Engineer: What is the target?

Analyst: A DUF2249 domain-containing protein from Oxalobacteraceae, possibly just one domain of it. The site spans helical faces bearing hydrophobic and charged side chains, plus neighbouring strands and loops.

Engineer: The target sequence is: MRTSTPADDPLQWPATLLDVGGLEAPEPMVRILEALDTLPERGSLRVLIDREPHPLYRVLERYEFRHRTCPTGDGRYELLIWQVPLSSAA

The starting antibody Fv, numbered sequentially along each chain, is: VH: EVQLQQSGPELVKPGASVKMSCKASGYLFTWLRMHWVKQKPGQGLEWIGYIDPRKDTTKYNEKFKGKATLTSDKSSSTAYMELSSLASEDSAVYYCARGRLSDALDYWGQGTLVTVSA VL: NIMMTQSPSSLAVSAGEKVTMSCKSSQSLYDAGDKINYLAWYQQKPGQSPKLLIYWASYRDSGVPDRFTGSGSGTDFTLTISSVQAEDLAVYYCHQSLSPHTFGGGTKLEIK

The predicted pose of the binder on its target:
Amino acid sequence: MRTSTPADDPLQWPATLLDVGGLEAPEPMVRILEALDTLPERGSLRVLIDREPHPLYRVLERYEFRHRTCPTGDGRYELLIWQVPLSSAA
Amino acid sequence: EVQLQQSGPELVKPGASVKMSCKASGYLFTWLRMHWVKQKPGQGLEWIGYIDPRKDTTKYNEKFKGKATLTSDKSSSTAYMELSSLASEDSAVYYCARGRLSDALDYWGQGTLVTVSA
Amino acid sequence: NIMMTQSPSSLAVSAGEKVTMSCKSSQSLYDAGDKINYLAWYQQKPGQSPKLLIYWASYRDSGVPDRFTGSGSGTDFTLTISSVQAEDLAVYYCHQSLSPHTFGGGTKLEIK
């Protein structure tokens, strides 16, 4: 089921901030998944990371997370991760 | 602090059913899967299945389909397993364990001992 | 069905010695898309519930001592305890989570 209200727009949900810049692989992925383990249902994770994390995207898909990745102006990337809520009462 | 508190030991007769509980605290119950694992006395670990409380969906080891039924109650943060048509081979300790997104089982309950005795 | 075979089934060593134990799977546990080996190790001390030690073949869970090291890839995995201590008396289980979940038969470690 879909909702169209602004409160159900994942891009408007509260974001937990995580900076994994300067960390060597695979520590960024470990930190990201640990943060996702505790993400609230209508929350998101905003990540600053040095390289686009292509291996992470397959893990996100496996657990039905959605993401949006944008380059920053300084050669890094900003990643927003969320999970679409199941319709309501379940 | 994450805790999984399981219900107490059960002594049951062959052919009966038993339903045990696993109460979770210290995290959002609906966010992670709850797994169940069997261990017969002096033997290894055997995966039974999991429930995803967010979706109210389950996955079972084929060996336990028809034997185990997994349910949950979101309002009490409690997972349940019911074992039916009990026989002597069902005598075991049954653990609940929380599954992380890494698929690792990072917190385990203390176990529920089930003894099937004629 | 992915079968998991652990060896040896048991061993006894003196405190301070290095221990290695093997876990082999009937199919590769490596997913090329995410570059993860879906293998974990658990420690079960007498009378206790299992405790997670290692996930993704080589990553120690929080609070696990540095003497525990997981290694390997594909079908062959090793747990190493670099300097065994008395409290390491336990059965150690490997666990695959690629499809869907299987435990190995365990390796029992005794300390002399």

Analyst: Every structure and binding outcome here is computed, and none is measured.

Engineer: The first trial is heavy R54S+R100K. R54 touches target Q83, L86 and the V84 backbone, while R100 salt-bridges target D37. Is my colleague right to expect poorer binding?

Analyst: Yes, it is predicted to be weaker, so the start remains the working design. No reliable pose emerges, leaving the cause unclear.

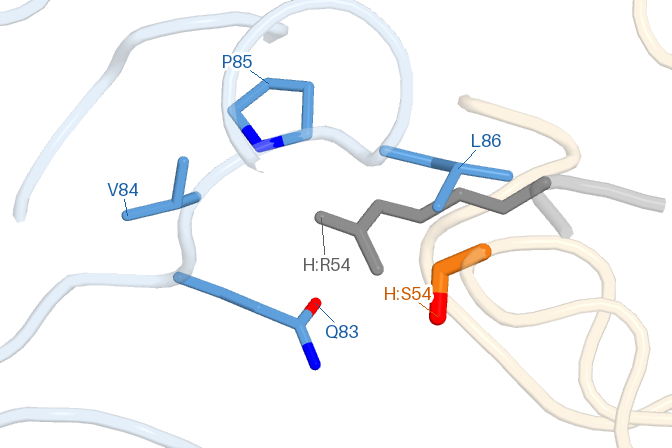
Heavy R54S beside target Q83, V84 and L86, with the old side chain gray, the new orange and the target blue. Dashes in these pictures mark polar contacts in a single prediction; some don't hold up in repeat predictions, and the text doesn't count them.

Engineer: Heavy L32 grazes target D37, and heavy D103 bonds with target R62 and Y63. Is L32F+D103G a stronger binder?

Analyst: No, the prediction is weaker, again without a trustworthy placement. Losing D103's polar bonds might matter, but so might the bulkier phenylalanine.

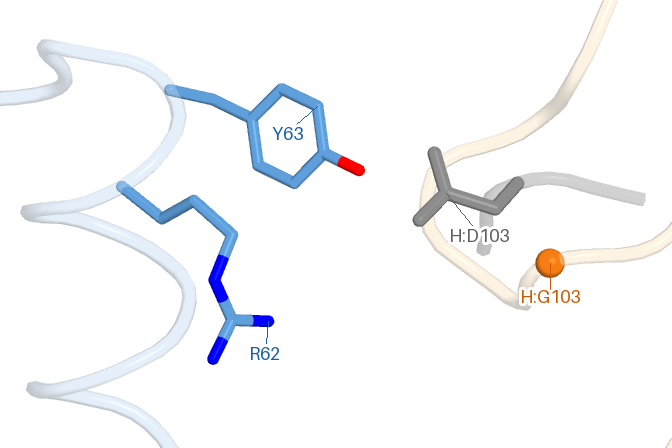
Heavy D103G near target R62 and Y63.

Engineer: Light Y59 rests on target P26 and V30. Would Y59I be an upgrade?

Analyst: Yes, a large predicted upgrade, and it becomes the working design. Isoleucine keeps only the V30 contact. A compact hydrophobic side chain may fit this helix better, though the contacts don't explain so large a gain.

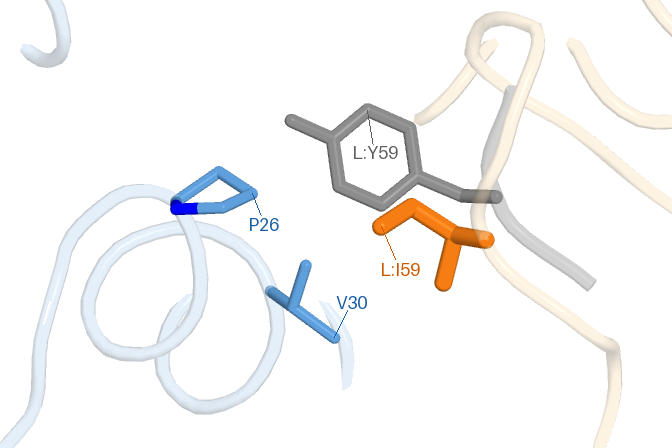
Light Y59I near target P26 and V30.

Engineer: Next is heavy W31R+G99M. W31 hydrogen-bonds to the target L36 backbone and lies against D37, L39, F65 and Q83. G99 has no stable contact. Is my colleague right to expect weaker binding?

Analyst: No, modelled binding is stronger, and both mutations carry forward. R31 keeps those contacts and adds hydrogen bonds to target Q83 and the L39 backbone. Its long stem and several donors plausibly suit this spot. M99 makes no lasting target contact, but an indirect contribution is possible.

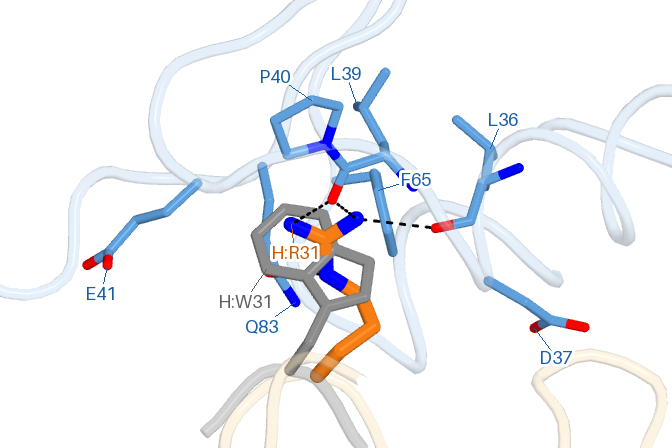
Heavy W31R among target L36, D37, L39, F65 and Q83.

Engineer: Heavy R33 leans on target Y63. Does R33W bind more strongly?

Analyst: No, it is predicted to be equivalent, so R33 stays. Tryptophan also meets Y63, as heavy M99 now does, suggesting that this contact needs no charge.

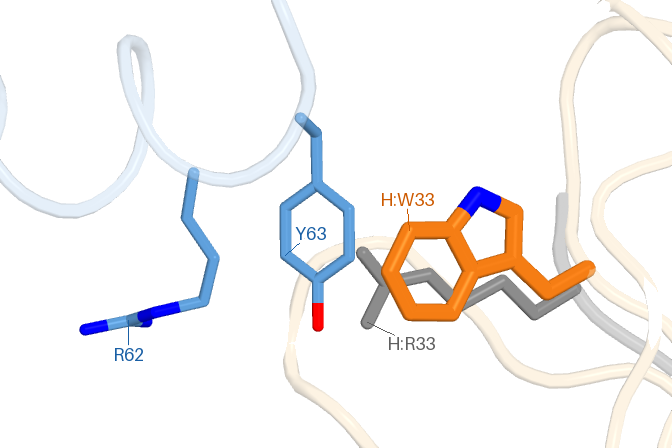
Heavy R33W near target R62 and Y63.

Engineer: Heavy D103 hydrogen-bonds to target Y63. Light D34 touches target P55 and salt-bridges R62. Would heavy D103R + light D34E be an upgrade?

Analyst: Yes, a predicted upgrade, and both join the working design. Light E34 pairs with target R58 and R62 and touches V59, probably thanks to its longer reach. Heavy R103 sits near the like-charged target R62, so the glutamate seems the likelier contributor.

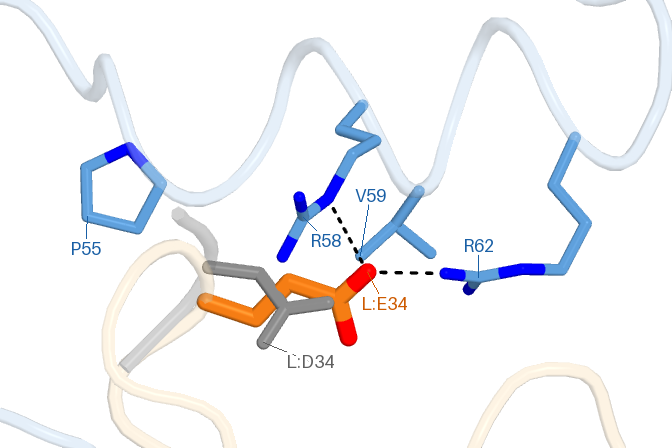
Light D34E among target P55, R58, V59 and R62.

Engineer: Now heavy T30V+R54Y. Both positions touch target L86, and R54 also meets Q83, salt-bridges E64 and bonds to the V84 backbone. My colleague expects poorer binding. Is that so?

Analyst: No, computed binding is comparable, and the working design stands. V30 keeps L86, Y54 keeps the packing and backbone bond, and heavy K55 takes over the E64 salt bridge, perhaps compensating.

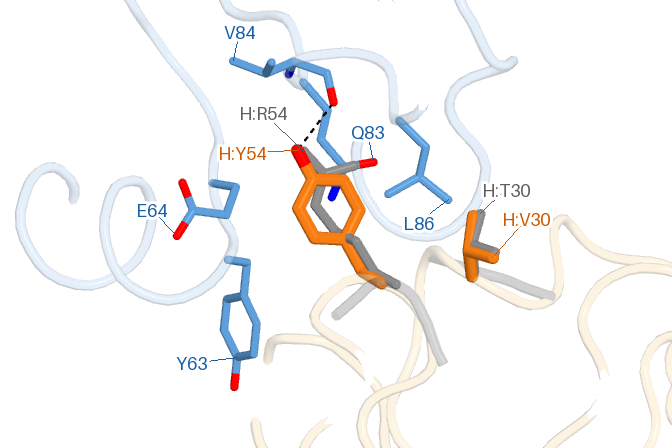
Heavy T30V+R54Y near target E64, Q83, V84 and L86.

Engineer: Heavy R31 bonds to target L36, L39 and Q83. Heavy L101 nestles against target L36, D37, Y63 and F65. Is R31K+L101T stronger?

Analyst: No, it is predicted to be weaker. K31 loses its packing and the L36 bond. T101 adds a hydrogen bond to D37 but leaves L36 and F65. Both uncover hydrophobic surface, so either could be responsible.

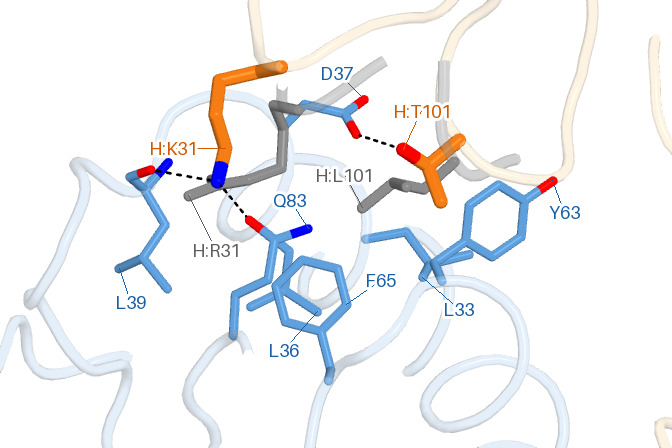
Heavy R31K+L101T among target L36, D37, L39, Y63, F65 and Q83.

Engineer: Suppose heavy R31W+R33A replaces that same R31 and the R33 resting on target Y63. An upgrade?

Analyst: No, a predicted downgrade. W31 still packs but lacks the hydrogen bonds to target L39 and Q83, and A33 loses Y63. That fits a preference for arginine at heavy 31 without isolating it.

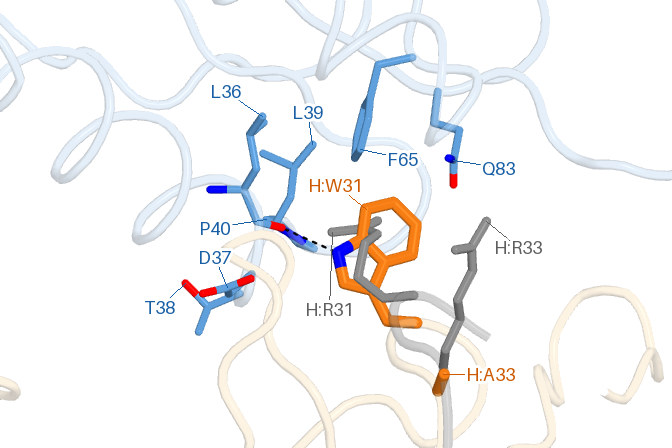
Heavy R31W+R33A with target L36, D37, L39, F65 and Q83.

Engineer: Heavy R103 sits close to target R62. Does R103G bind more poorly, as my colleague thinks?

Analyst: No, the prediction is comparable, and R103 stays. Glycine holds no steady contact, so the arginine appears dispensable. That points further toward light E34 as the source of their joint gain.

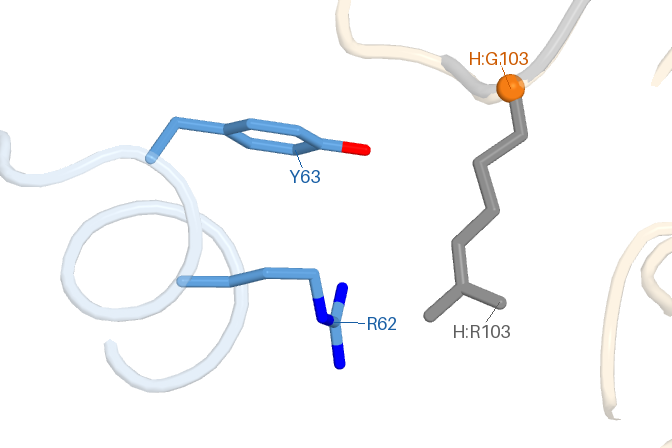
Heavy R103G near target R62 and Y63.

Engineer: Heavy R31 bonds to target L36, L39 and Q83, and light I59 touches target V30. Is heavy R31Q + light I59Y stronger?

Analyst: No, it is modelled as weaker. Q31 retains only the L36 backbone bond. Y59 touches V30 and hydrogen-bonds to target E27, but tyrosine is already disfavoured here, so both mutations may contribute.

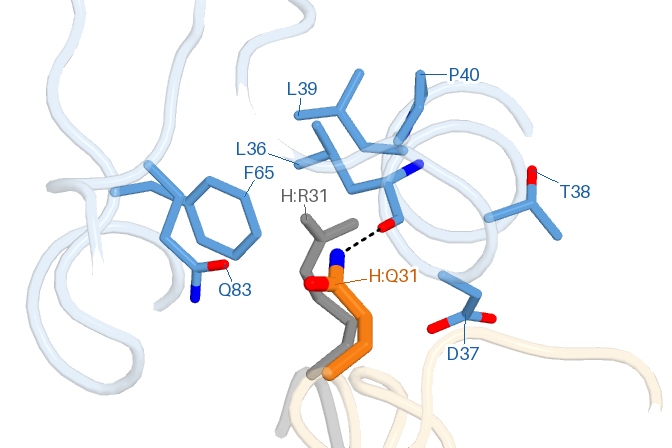
Heavy R31Q near target L36, L39, F65 and Q83.

Engineer: Heavy L32 brushes target D37, and light G33 skims target P55 and R58. Would heavy L32I + light G33R be an upgrade?

Analyst: No, a predicted wash, so neither is kept. I32 remains marginal. Light R33 lies against target R58, where packing may offset charge repulsion.

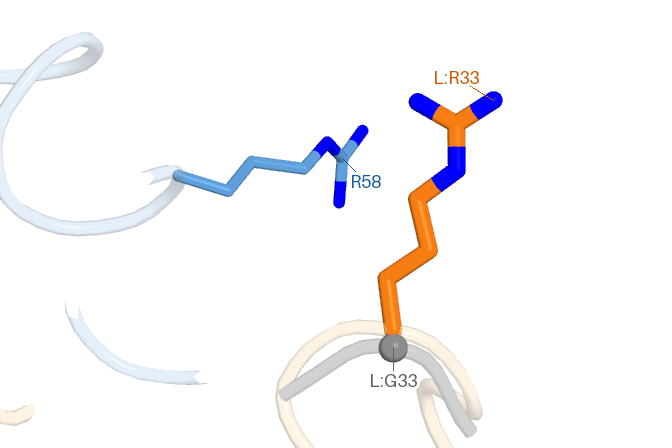
Light G33R beside target R58.

Engineer: Heavy R100 salt-bridges target E34 and D37, while light G33 is barely in contact. Is my colleague right that heavy R100Q + light G33I binds more poorly?

Analyst: No, predicted binding is comparable, and nothing carries forward. Q100 loses both bridges, while light I33 meets target R58 and heavy R103 settles against target L33 and E34. The bridges may add little, or the new packing may compensate.

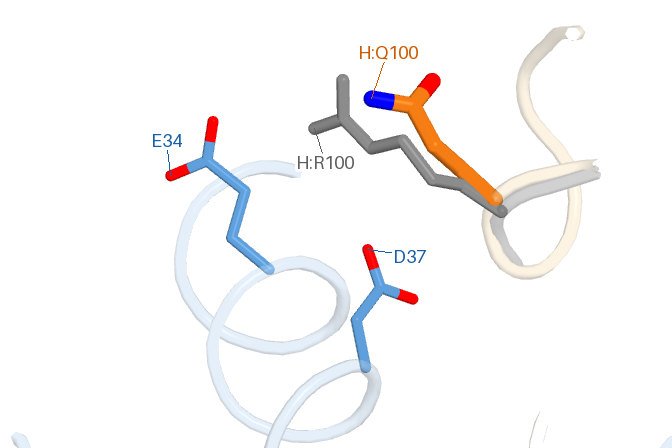
Heavy R100Q near target E34 and D37.

Engineer: Heavy L28 touches target E41, and heavy R33 touches target Y63. Is L28R+R33M stronger?

Analyst: No, it is computed to be equivalent and is not adopted. Both contacts persist, and R28 forms no salt bridge with E41. Methionine, like tryptophan, seems able to cover Y63.

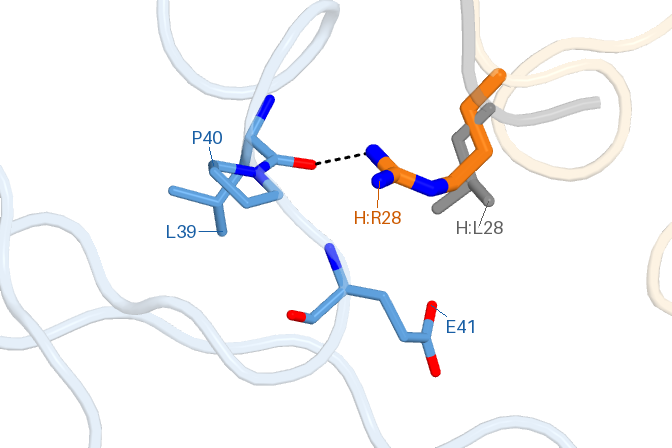
Heavy L28R near target L39, P40 and E41.

Engineer: Heavy R54 engages target E64, Q83, V84 and L86, and heavy S102 grazes target L33. Would R54Y+S102F be an upgrade?

Analyst: No, a predicted downgrade. Y54 behaves much as before. F102 reaches target L33, V59 and R62, while light E34 loses V59 and heavy L101 loses its backbone bond to Y63. Since Y54 is tolerated alongside T30V, crowding by phenylalanine is the likelier cause.

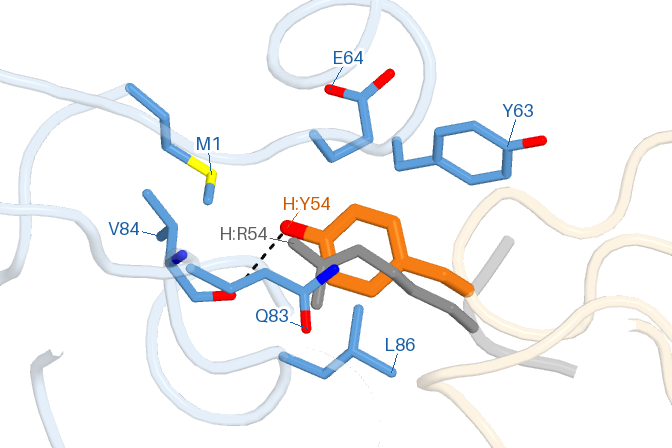
Heavy R54Y near target E64, Q83, V84 and L86.

Engineer: Light D31 salt-bridges target R58, which light G33 hardly touches. Does D31S+G33D bind more poorly, as my colleague suspects?

Analyst: No, the prediction is comparable, so the working design holds. S31 loses contact. Light D33 and E34 rest against target R58, though E34 no longer salt-bridges it. Precise pairing with R58 may be optional.

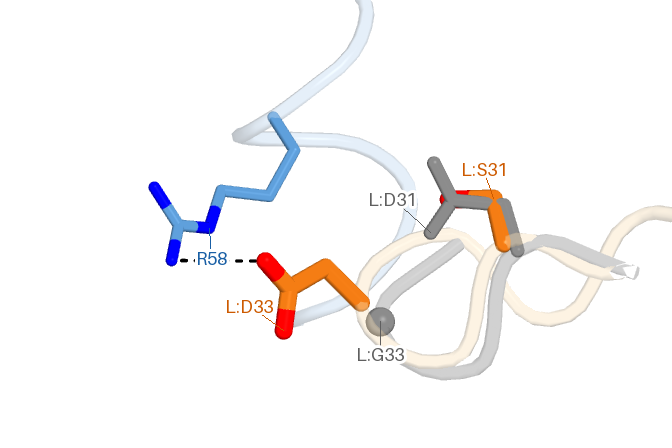
Light D31S+G33D beside target R58.

Engineer: Which design comes out best overall?

Analyst: The one with heavy W31R+G99M+D103R and light D34E+Y59I. Its modelled interface is confident, and it is predicted to bind far better than the start.

Its sequence is: VH: EVQLQQSGPELVKPGASVKMSCKASGYLFTRLRMHWVKQKPGQGLEWIGYIDPRKDTTKYNEKFKGKATLTSDKSSSTAYMELSSLASEDSAVYYCARMRLSRALDYWGQGTLVTVSA VL: NIMMTQSPSSLAVSAGEKVTMSCKSSQSLYDAGEKINYLAWYQQKPGQSPKLLIYWASIRDSGVPDRFTGSGSGTDFTLTISSVQAEDLAVYYCHQSLSPHTFGGGTKLEIK

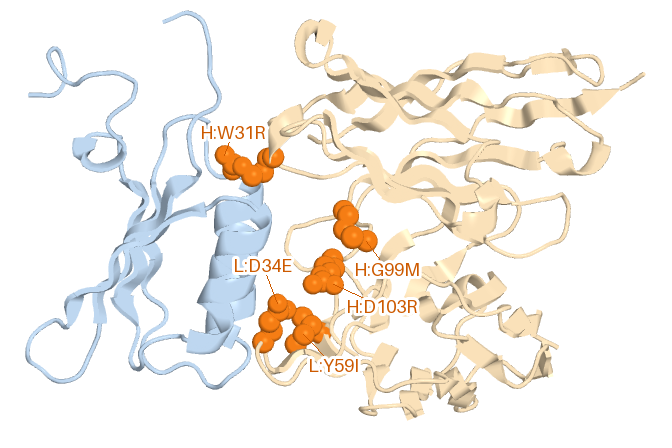
The final complex, with the target pale blue, the binder pale orange and side chains that differ from the start as orange spheres.

Engineer: So what does this target want from a binder?

Analyst: The predictions most clearly favour isoleucine over tyrosine at light 59, against target V30, beside light W56 on target M29 and L33. With less certainty, because the mutations come in pairs, they favour arginine at heavy 31 to bond with target L36, L39 and Q83, leucine at heavy 101 to cover target L36, Y63 and F65, and glutamate at light 34 to reach target R58 and R62.

Heavy 33 and 54 accept other large side chains, while the charges at heavy 100 and 103 and light 31 appear negotiable. The predictions discourage lysine, glutamine or tryptophan at heavy 31, a small polar residue at heavy 101, and a bulky ring at heavy 102, even when it adds contacts.